# Reading an antibody interface: an Fv against a DUF559 protein

The target is a DUF559 domain-containing protein from Pseudomonadota: MNNQKQIARNLRKNQTLQEQIMWKLLRNRQLSNYKFRRQYVIGKYIVDFVCREKKLIIEIDGGQHNEQKNIEYDKERTEFLEHEGYRVIRFWNNDINKNLEGIYKKILESLD

The starting binder is an antibody Fv with chains VH and VL: VH: QVQLQQSGPRLVRPSQTLSLTCAISGDSISNSYYLWSWIRQSPSRGLEWLGRTFHFLTFTNDYAVSVKSRITVNPDTSRNQFTLQLNSVTPEDTALYYCARLEISLSAFDIWGQGTLVTVSS VL: QSALTQPASVSGSPGQSITISCTGTSSDVGSLNSVSWYQQHPDKAPKVLLYEVSKRPSGVSSRFSGSKSGNTASLTISGLQAEDQADYHCSSFGEDEPLVFGGGTKLTVL

The predicted pose of the binder on its target:
Amino acid sequence: MNNQKQIARNLRKNQTLQEQIMWKLLRNRQLSNYKFRRQYVIGKYIVDFVCREKKLIIEIDGGQHNEQKNIEYDKERTEFLEHEGYRVIRFWNNDINKNLEGIYKKILESLD
Amino acid sequence: QVQLQQSGPRLVRPSQTLSLTCAISGDSISNSYYLWSWIRQSPSRGLEWLGRTFHFLTFTNDYAVSVKSRITVNPDTSRNQFTLQLNSVTPEDTALYYCARLEISLSAFDIWGQGTLVTVSS
Amino acid sequence: QSALTQPASVSGSPGQSITISCTGTSSDVGSLNSVSWYQQHPDKAPKVLLYEVSKRPSGVSSRFSGSKSGNTASLTISGLQAEDQADYHCSSFGEDEPLVFGGGTKLTVL
Repeated sequence: MNNQKQIARNLRKNQTLQEQIMWKLLRNRQLSNYKFRRQYVIGKYIVDFVCREKKLIIEIDGGQHNEQKNIEYDKERTEFLEHEGYRVIRFWNNDINKNLEGIYKKILESLD
Repeated sequence: QVQLQQSGPRLVRPSQTLSLTCAISGDSISNSYYLWSWIRQSPSRGLEWLGRTFHFLTFTNDYAVSVKSRITVNPDTSRNQFTLQLNSVTPEDTALYYCARLEISLSAFDIWGQGTLVTVSS
Repeated sequence: QSALTQPASVSGSPGQSITISCTGTSSDVGSLNSVSWYQQHPDKAPKVLLYEVSKRPSGVSSRFSGSKSGNTASLTISGLQAEDQADYHCSSFGEDEPLVFGGGTKLTVL
């Protein structure tokens, strides 16, 4: 069994409120008819949201600590995803909580 | 100050539709910082989340799996209110019904209506 | 529906500390920081005490604190007072539901 695919299936069942709100914006081709997938496996990594057609990854960060170990892991992950041709945009939970219109506009710009 | 005022019948016969209204004052149902929810409470089941409505560009709804086939939540921007409709009720739907506001930044219900006790019986 | 497990009742004397548990699964309480606690006095609607496991809204006494270990969240009430006698409910996001509640705990102050 592919462990990453099983982990991704479990994550799709359990979403923060901010992830649930983001999915409401992205699902059913609501952003310019692009299809997004959630908790999707790319290599050994699981990404929050991806539009494969535009190679756009959207990630929601909950304000994790800036420890050196976390910084190095994030750097490796980003390098891999960019090497695979993806562009990664990131939003904080607070952006979703207070500036949903700005998030919507940023995603549209990134899909263009 | 924001208040939620509930109204609706307190007695409903089995197989009929339970319908309750939650009127919002001091805020807008279209405010994208909040989700507007229905929650019920019974001695045997405690608090049970039923569903919610949320506005950004359009209204979208989520419903609890246990009632998904029978429930509708209807926002009404002109009256600044939202309704619960629960079809085909049985005595197991007897409960104290609350509407509540979920504040997104807390991920928690910060304002509740006064509650409406609905009895389902013949 | 899979509910969060709380003890049916707890009791304590004025001035003591008590703890109320809320046990879920690795998929909800264990993996998410979304646990909230509500206080409900008789014939009143619930009132939020804590959100995101341990955060207090404005106006909630520092006598209420929260923590999480493994799949169990805990509400601790220090310096127990008569007015703390109420029902206490936890909530979290659920496995297949956007939100679930615990069964509730009746706190008696002796």

The site on the target combines helical residues from L17 to L25 and from N93 to Y104 with nearby loops, including R12 to T16. It offers both hydrophobic and polar side chains. Numbering is sequential along each chain.

All structures and effects on binding here are computed predictions, not measurements. Each mutant is made from and compared with the reference, the best design so far, and its edit is kept only if it improves on that design.

## 1. VL position 98

Is binding preserved, improved or reduced by P to L at position 98 of VL? Reduced, in the prediction. This CDR-L3 proline only grazes target Q20. The mutant has no reliable modelled pose, so contacts cannot explain the loss.

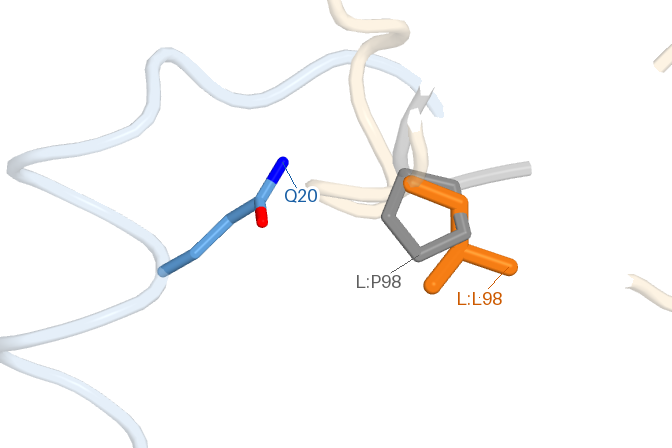
VL P to L at position 98, overlaid on the reference pose, with the old side chain gray, the new one orange and target Q20 blue. Only one of the repeated predictions is pictured each time, with dashes for its possible hydrogen bonds; the discussion ignores those that don't recur across predictions.

## 2. VL position 98

Would the Fv bind better or worse after P to N at position 98 of VL? Neither: predicted binding is similar, so proline stays. Asparagine makes no lasting target contact, and VH T60 loses its hydrogen bond to target K24. The proline ring appears dispensable.

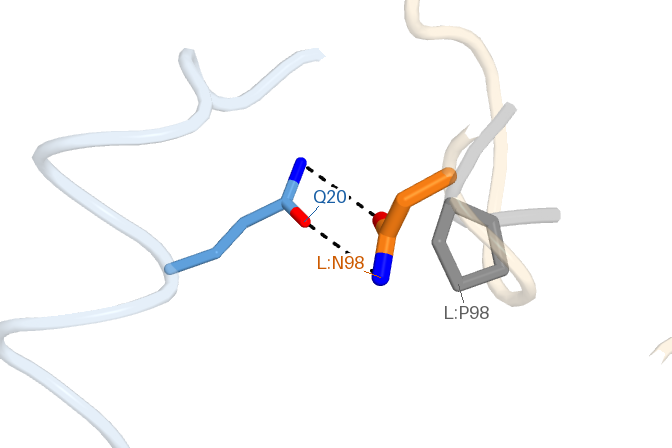
VL P to N at position 98, with target Q20.

## 3. VH position 107

Should S to L at position 107 of VH count as a gain of binding? No, it is predicted to lose binding. The CDR-H3 serine lightly brushes target L17 and Q18, and the mutant cannot be placed with confidence. Leucine may be too bulky for this spot.

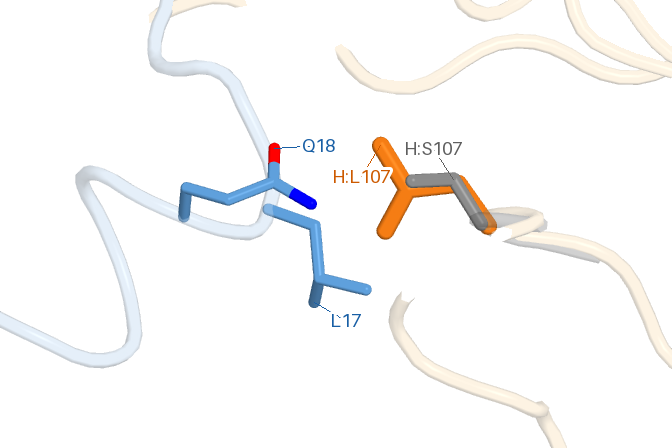
VH S to L at position 107, overlaid on the reference pose, with target L17 and Q18.

## 4. VH position 33

Is the mutant with Y to V at position 33 of VH a better binder than the reference? No, it is expected to be poorer. The CDR-H1 tyrosine rests against target N97 and K98 and hydrogen-bonds to the K98 backbone. With valine the pose is uncertain, plausibly because it lacks both the reach and the hydroxyl.

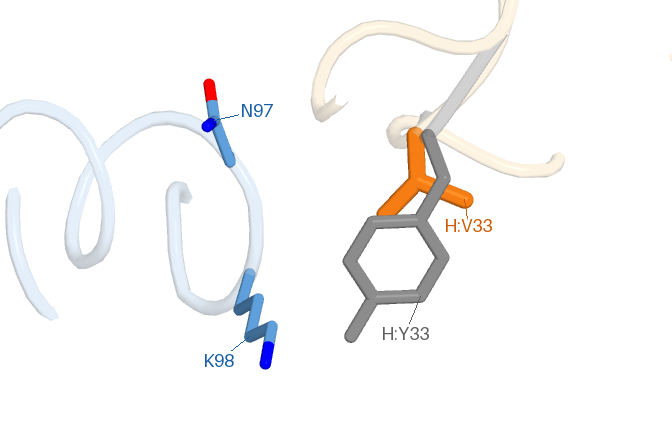
VH Y to V at position 33, with target N97 and K98.

## 5. VH position 56

Does F to D at position 56 of VH preserve, improve or reduce binding? It reduces predicted binding. This CDR-H2 phenylalanine nestles among target L25, L100, E101 and Y104. Aspartate yields no dependable pose; a short, charged side chain probably suits neither the largely hydrophobic patch nor its acidic E101.

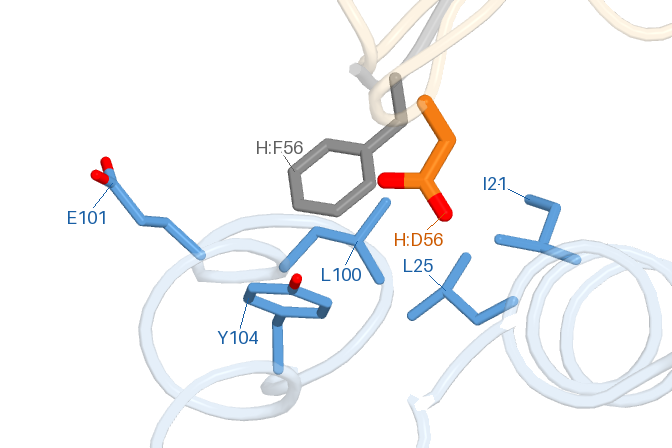
VH F to D at position 56, overlaid on the reference pose, with target I21, L25, L100, E101 and Y104.

## 6. VH position 56

Would binding be better or worse after F to I at position 56 of VH? Worse, the model suggests. Isoleucine keeps the position hydrophobic, yet no clear pose emerges. The patch around target L100 and Y104 may need the size and flat face of a ring.

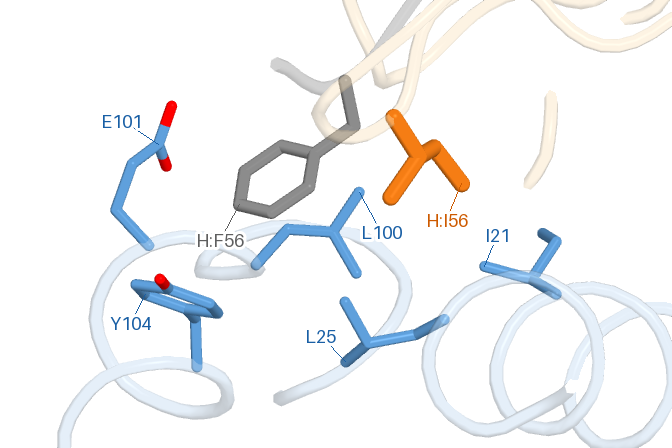
VH F to I at position 56, with target I21, L25, L100, E101 and Y104.

## 7. VL position 94

Is G to A at position 94 of VL a gain-of-binding edit? No, computed binding falls. The CDR-L3 glycine hardly reaches target K13 and N14, and the mutant's placement is unresolved. The contacts offer no explanation, though the loop may need glycine's backbone freedom.

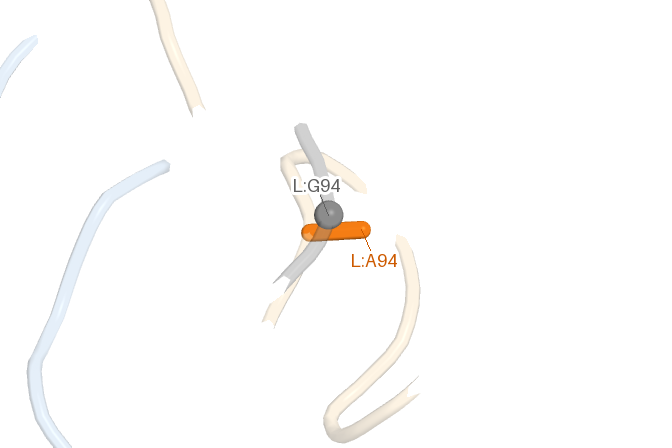
VL G to A at position 94, with no target residue near enough to draw.

## 8. VH position 104

Does I to N at position 104 of VH make a better binder than the reference? No, a poorer one, by prediction. The CDR-H3 isoleucine lies against target L17, I21 and N97, while its backbone hydrogen-bonds to Q18. Asparagine gives no trustworthy pose. It is similar in size but polar, which suggests that hydrophobic packing matters here.

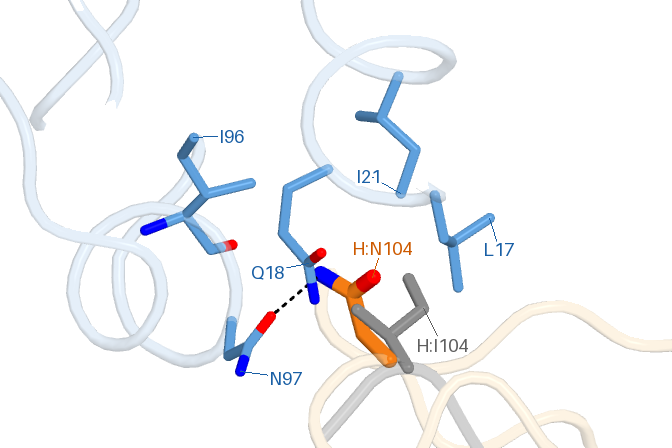
VH I to N at position 104, with target L17, Q18, I21, I96 and N97.

## 9. VL position 98

Is binding preserved, improved or reduced following P to V at position 98 of VL? Reduced, as modelled. Proline's faint contact with target Q20 gives way to an uncertain pose. In the starting design, asparagine is thus tolerated while leucine and valine are not, for reasons the contacts do not reveal.

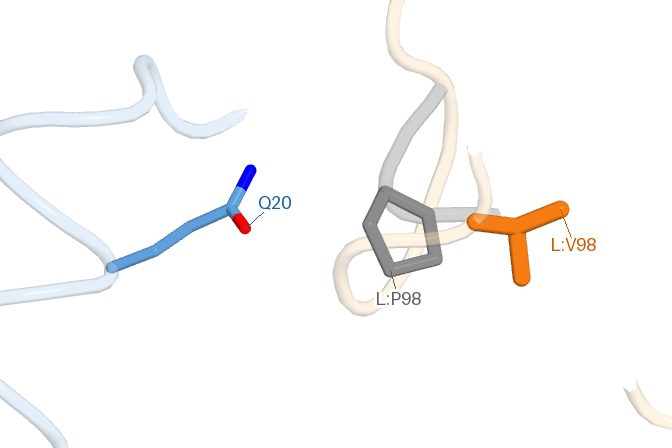
VL P to V at position 98, with target Q20.

## 10. VH position 33

Would the Fv bind better or worse with Y to P at position 33 of VH? Worse, according to the prediction. The ring that meets target N97 and K98 is gone, and no convincing pose remains. Proline may distort the loop, but valine also loses here, so the missing tyrosine side chain is the simpler explanation.

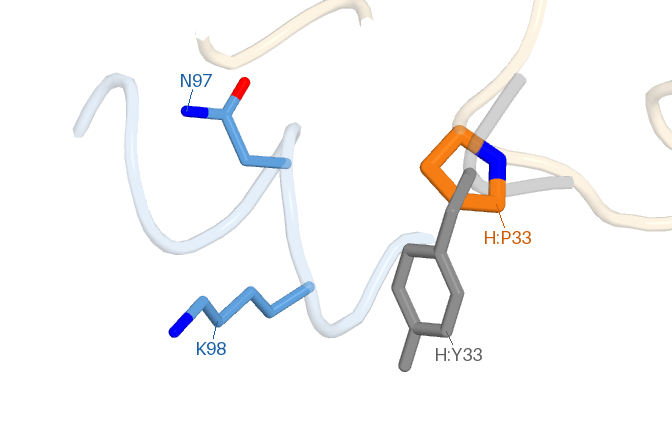
VH Y to P at position 33, overlaid on the reference pose, with target N97 and K98.

## 11. VL position 35

Should V to L at position 35 of VL be considered a gain of binding? Yes, the predicted gain is large, and this mutant becomes the reference. Neither residue at this CDR-L1 position holds a steady contact with the target, so direct contacts do not explain it. Leucine might alter packing within the Fv and so position the binding loops better.

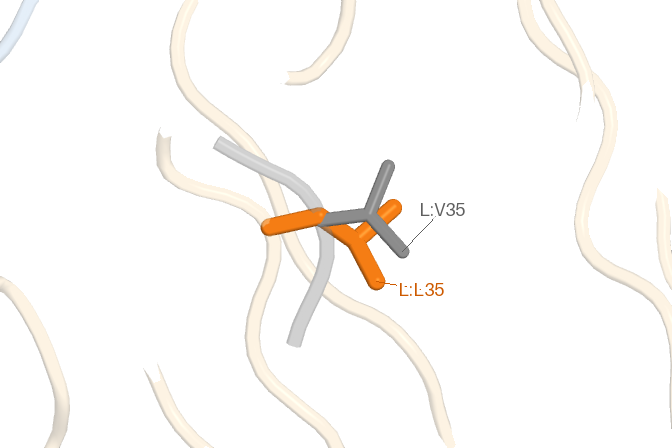
VL V to L at position 35, with no target residue near enough to draw.

## 12. VL position 34

Is the version with S to Q at position 34 of VL a better binder than the reference? Yes, it is predicted to be better, and it becomes the reference, carrying VL L35 along. The CDR-L1 serine scarcely meets target T16. Glutamine packs against T16 and hydrogen-bonds to target Q18 and the L17 backbone, so its longer reach and amide group probably account for the gain.

Elsewhere, the VH T60 backbone gains a hydrogen bond to target K24. VH S107 loses its packing against target L17, and VL E95 loses a salt bridge to target R38.

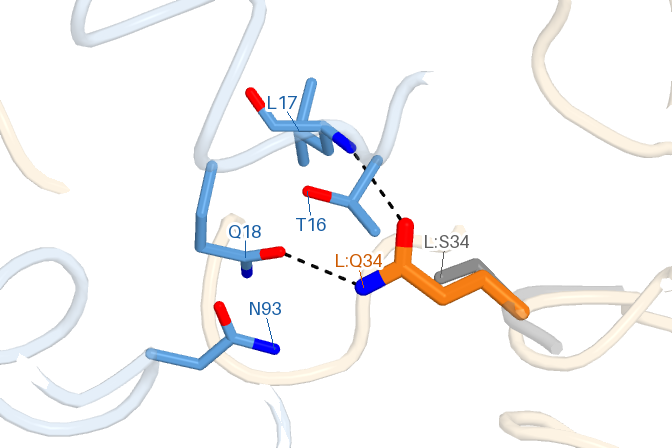
VL S to Q at position 34, with target T16, L17, Q18 and N93.

## 13. VH position 56

Is binding preserved, improved or reduced by F to R at position 56 of VH? Greatly reduced, in the model. Arginine still meets target L100 but gives up L25, E101 and Y104. The pose shifts, and VH F54 comes away from target I21 and L100.

Arginine forms no salt bridge with target E101, and easing the like-charge approach of VH R52 to target K24 does not compensate. Together with aspartate and isoleucine, this points to a patch that prefers an aromatic ring.

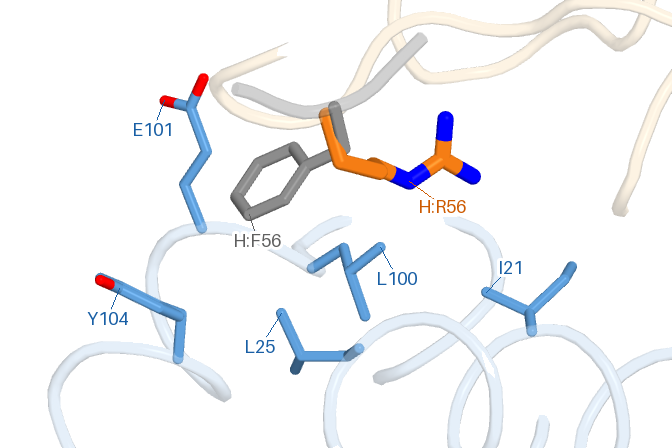
VH F to R at position 56, with target I21, L25, L100, E101 and Y104.

## 14. VL position 98

Would the present reference bind better or worse after P to L at position 98 of VL? Neither: binding is expected to be similar, and proline stays. Both residues hydrogen-bond to target Q20 through their backbone, and leucine adds packing against it without clear benefit. The same edit lowers predicted binding in the starting design, so its effect appears to depend on the surrounding sequence.

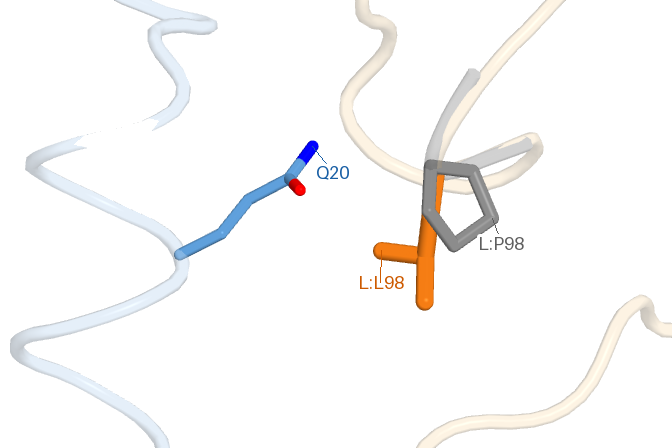
VL P to L at position 98, with target Q20.

## 15. VL position 93

Does F to M at position 93 of VL count as a gain of binding? No, the computed effect is neutral, and the edit is not kept. The CDR-L3 phenylalanine leans on target L17; methionine touches both T16 and L17, while the VL G94 backbone loses its hydrogen bond to target Q20. A flexible hydrophobic chain seems able to replace this ring.

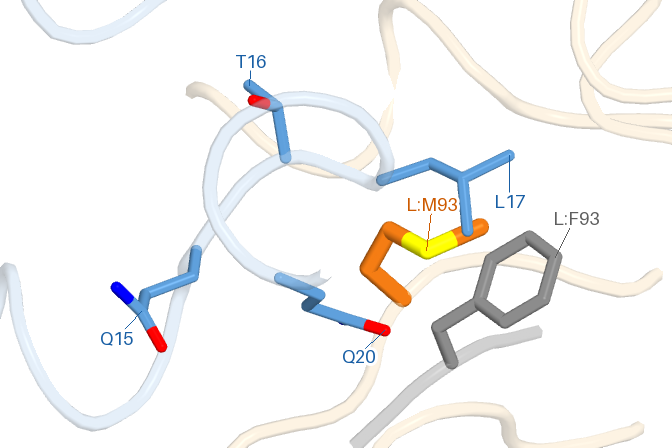
VL F to M at position 93, with target Q15, T16, L17 and Q20.

## 16. VH position 35

Is the mutant with L to V at position 35 of VH a better binder than the reference? No, it is predicted to be far poorer. The CDR-H1 leucine reaches target L17, whereas the shorter valine keeps no stable target contact, a likely cause of the loss.

Other contacts rearrange too. Target K24 loses its packing with VH F54, its hydrogen bond to the VH T60 backbone and its like-charge proximity to VH R52. New hydrogen bonds join VH Y33 to the target N99 backbone, the VH N61 backbone to target K24, and the VH I104 backbone to target Q18, without making up the difference.

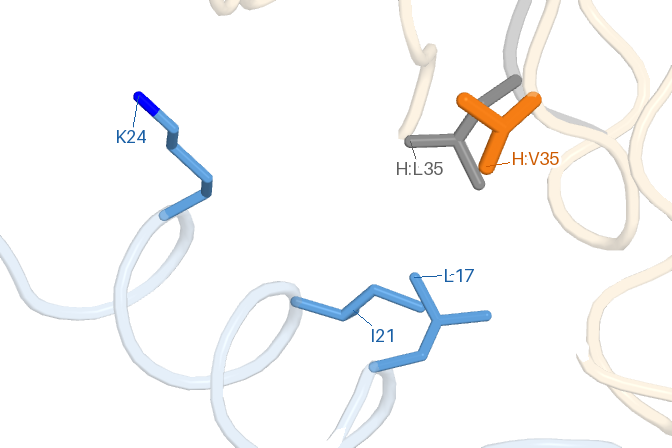
VH L to V at position 35, with target L17, I21 and K24.

## The resulting design

The best design is mutant 12, combining V to L at position 35 and S to Q at position 34, both in VL: VH: QVQLQQSGPRLVRPSQTLSLTCAISGDSISNSYYLWSWIRQSPSRGLEWLGRTFHFLTFTNDYAVSVKSRITVNPDTSRNQFTLQLNSVTPEDTALYYCARLEISLSAFDIWGQGTLVTVSS VL: QSALTQPASVSGSPGQSITISCTGTSSDVGSLNQLSWYQQHPDKAPKVLLYEVSKRPSGVSSRFSGSKSGNTASLTISGLQAEDQADYHCSSFGEDEPLVFGGGTKLTVL

Its predicted binding is far better than that of the start, and its interface is modelled with moderate confidence.

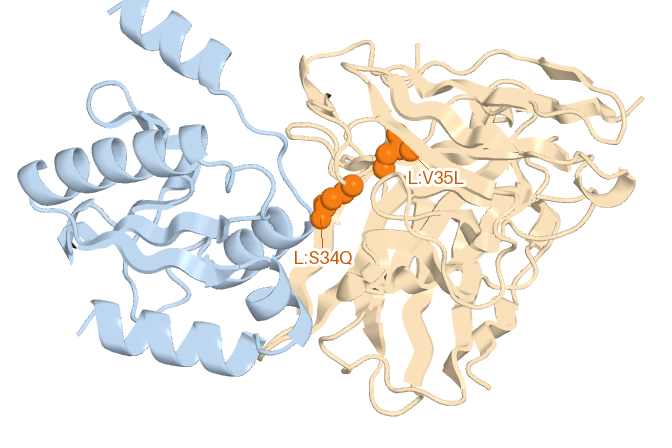
The final complex, with the target pale blue, the binder pale orange and the changed side chains, VL Q34 and L35, as orange spheres.

## What this target wants

The predictions favor well-fitted hydrophobic side chains against the helices: an aromatic ring at VH 56 for target L25, L100 and Y104, isoleucine at VH 104 for target L17 and I21, and leucine's reach at VH 35 for target L17. VL 93 accepts phenylalanine or methionine.

Around these, they favor tyrosine at VH 33 against target N97 and K98, glutamine at VL 34 for target T16 to Q18, and leucine at VL 35, which seems to act indirectly. VH F54 adds packing, and VH D62 forms salt bridges with target K24 and R27, though neither position is tested.

The predictions argue against charge or a branched aliphatic chain at VH 56, shorter side chains at VH 33 or 35, a polar residue at VH 104, and added bulk at VH 107 or VL 94. No replacement tried at VL 98 brings a predicted gain.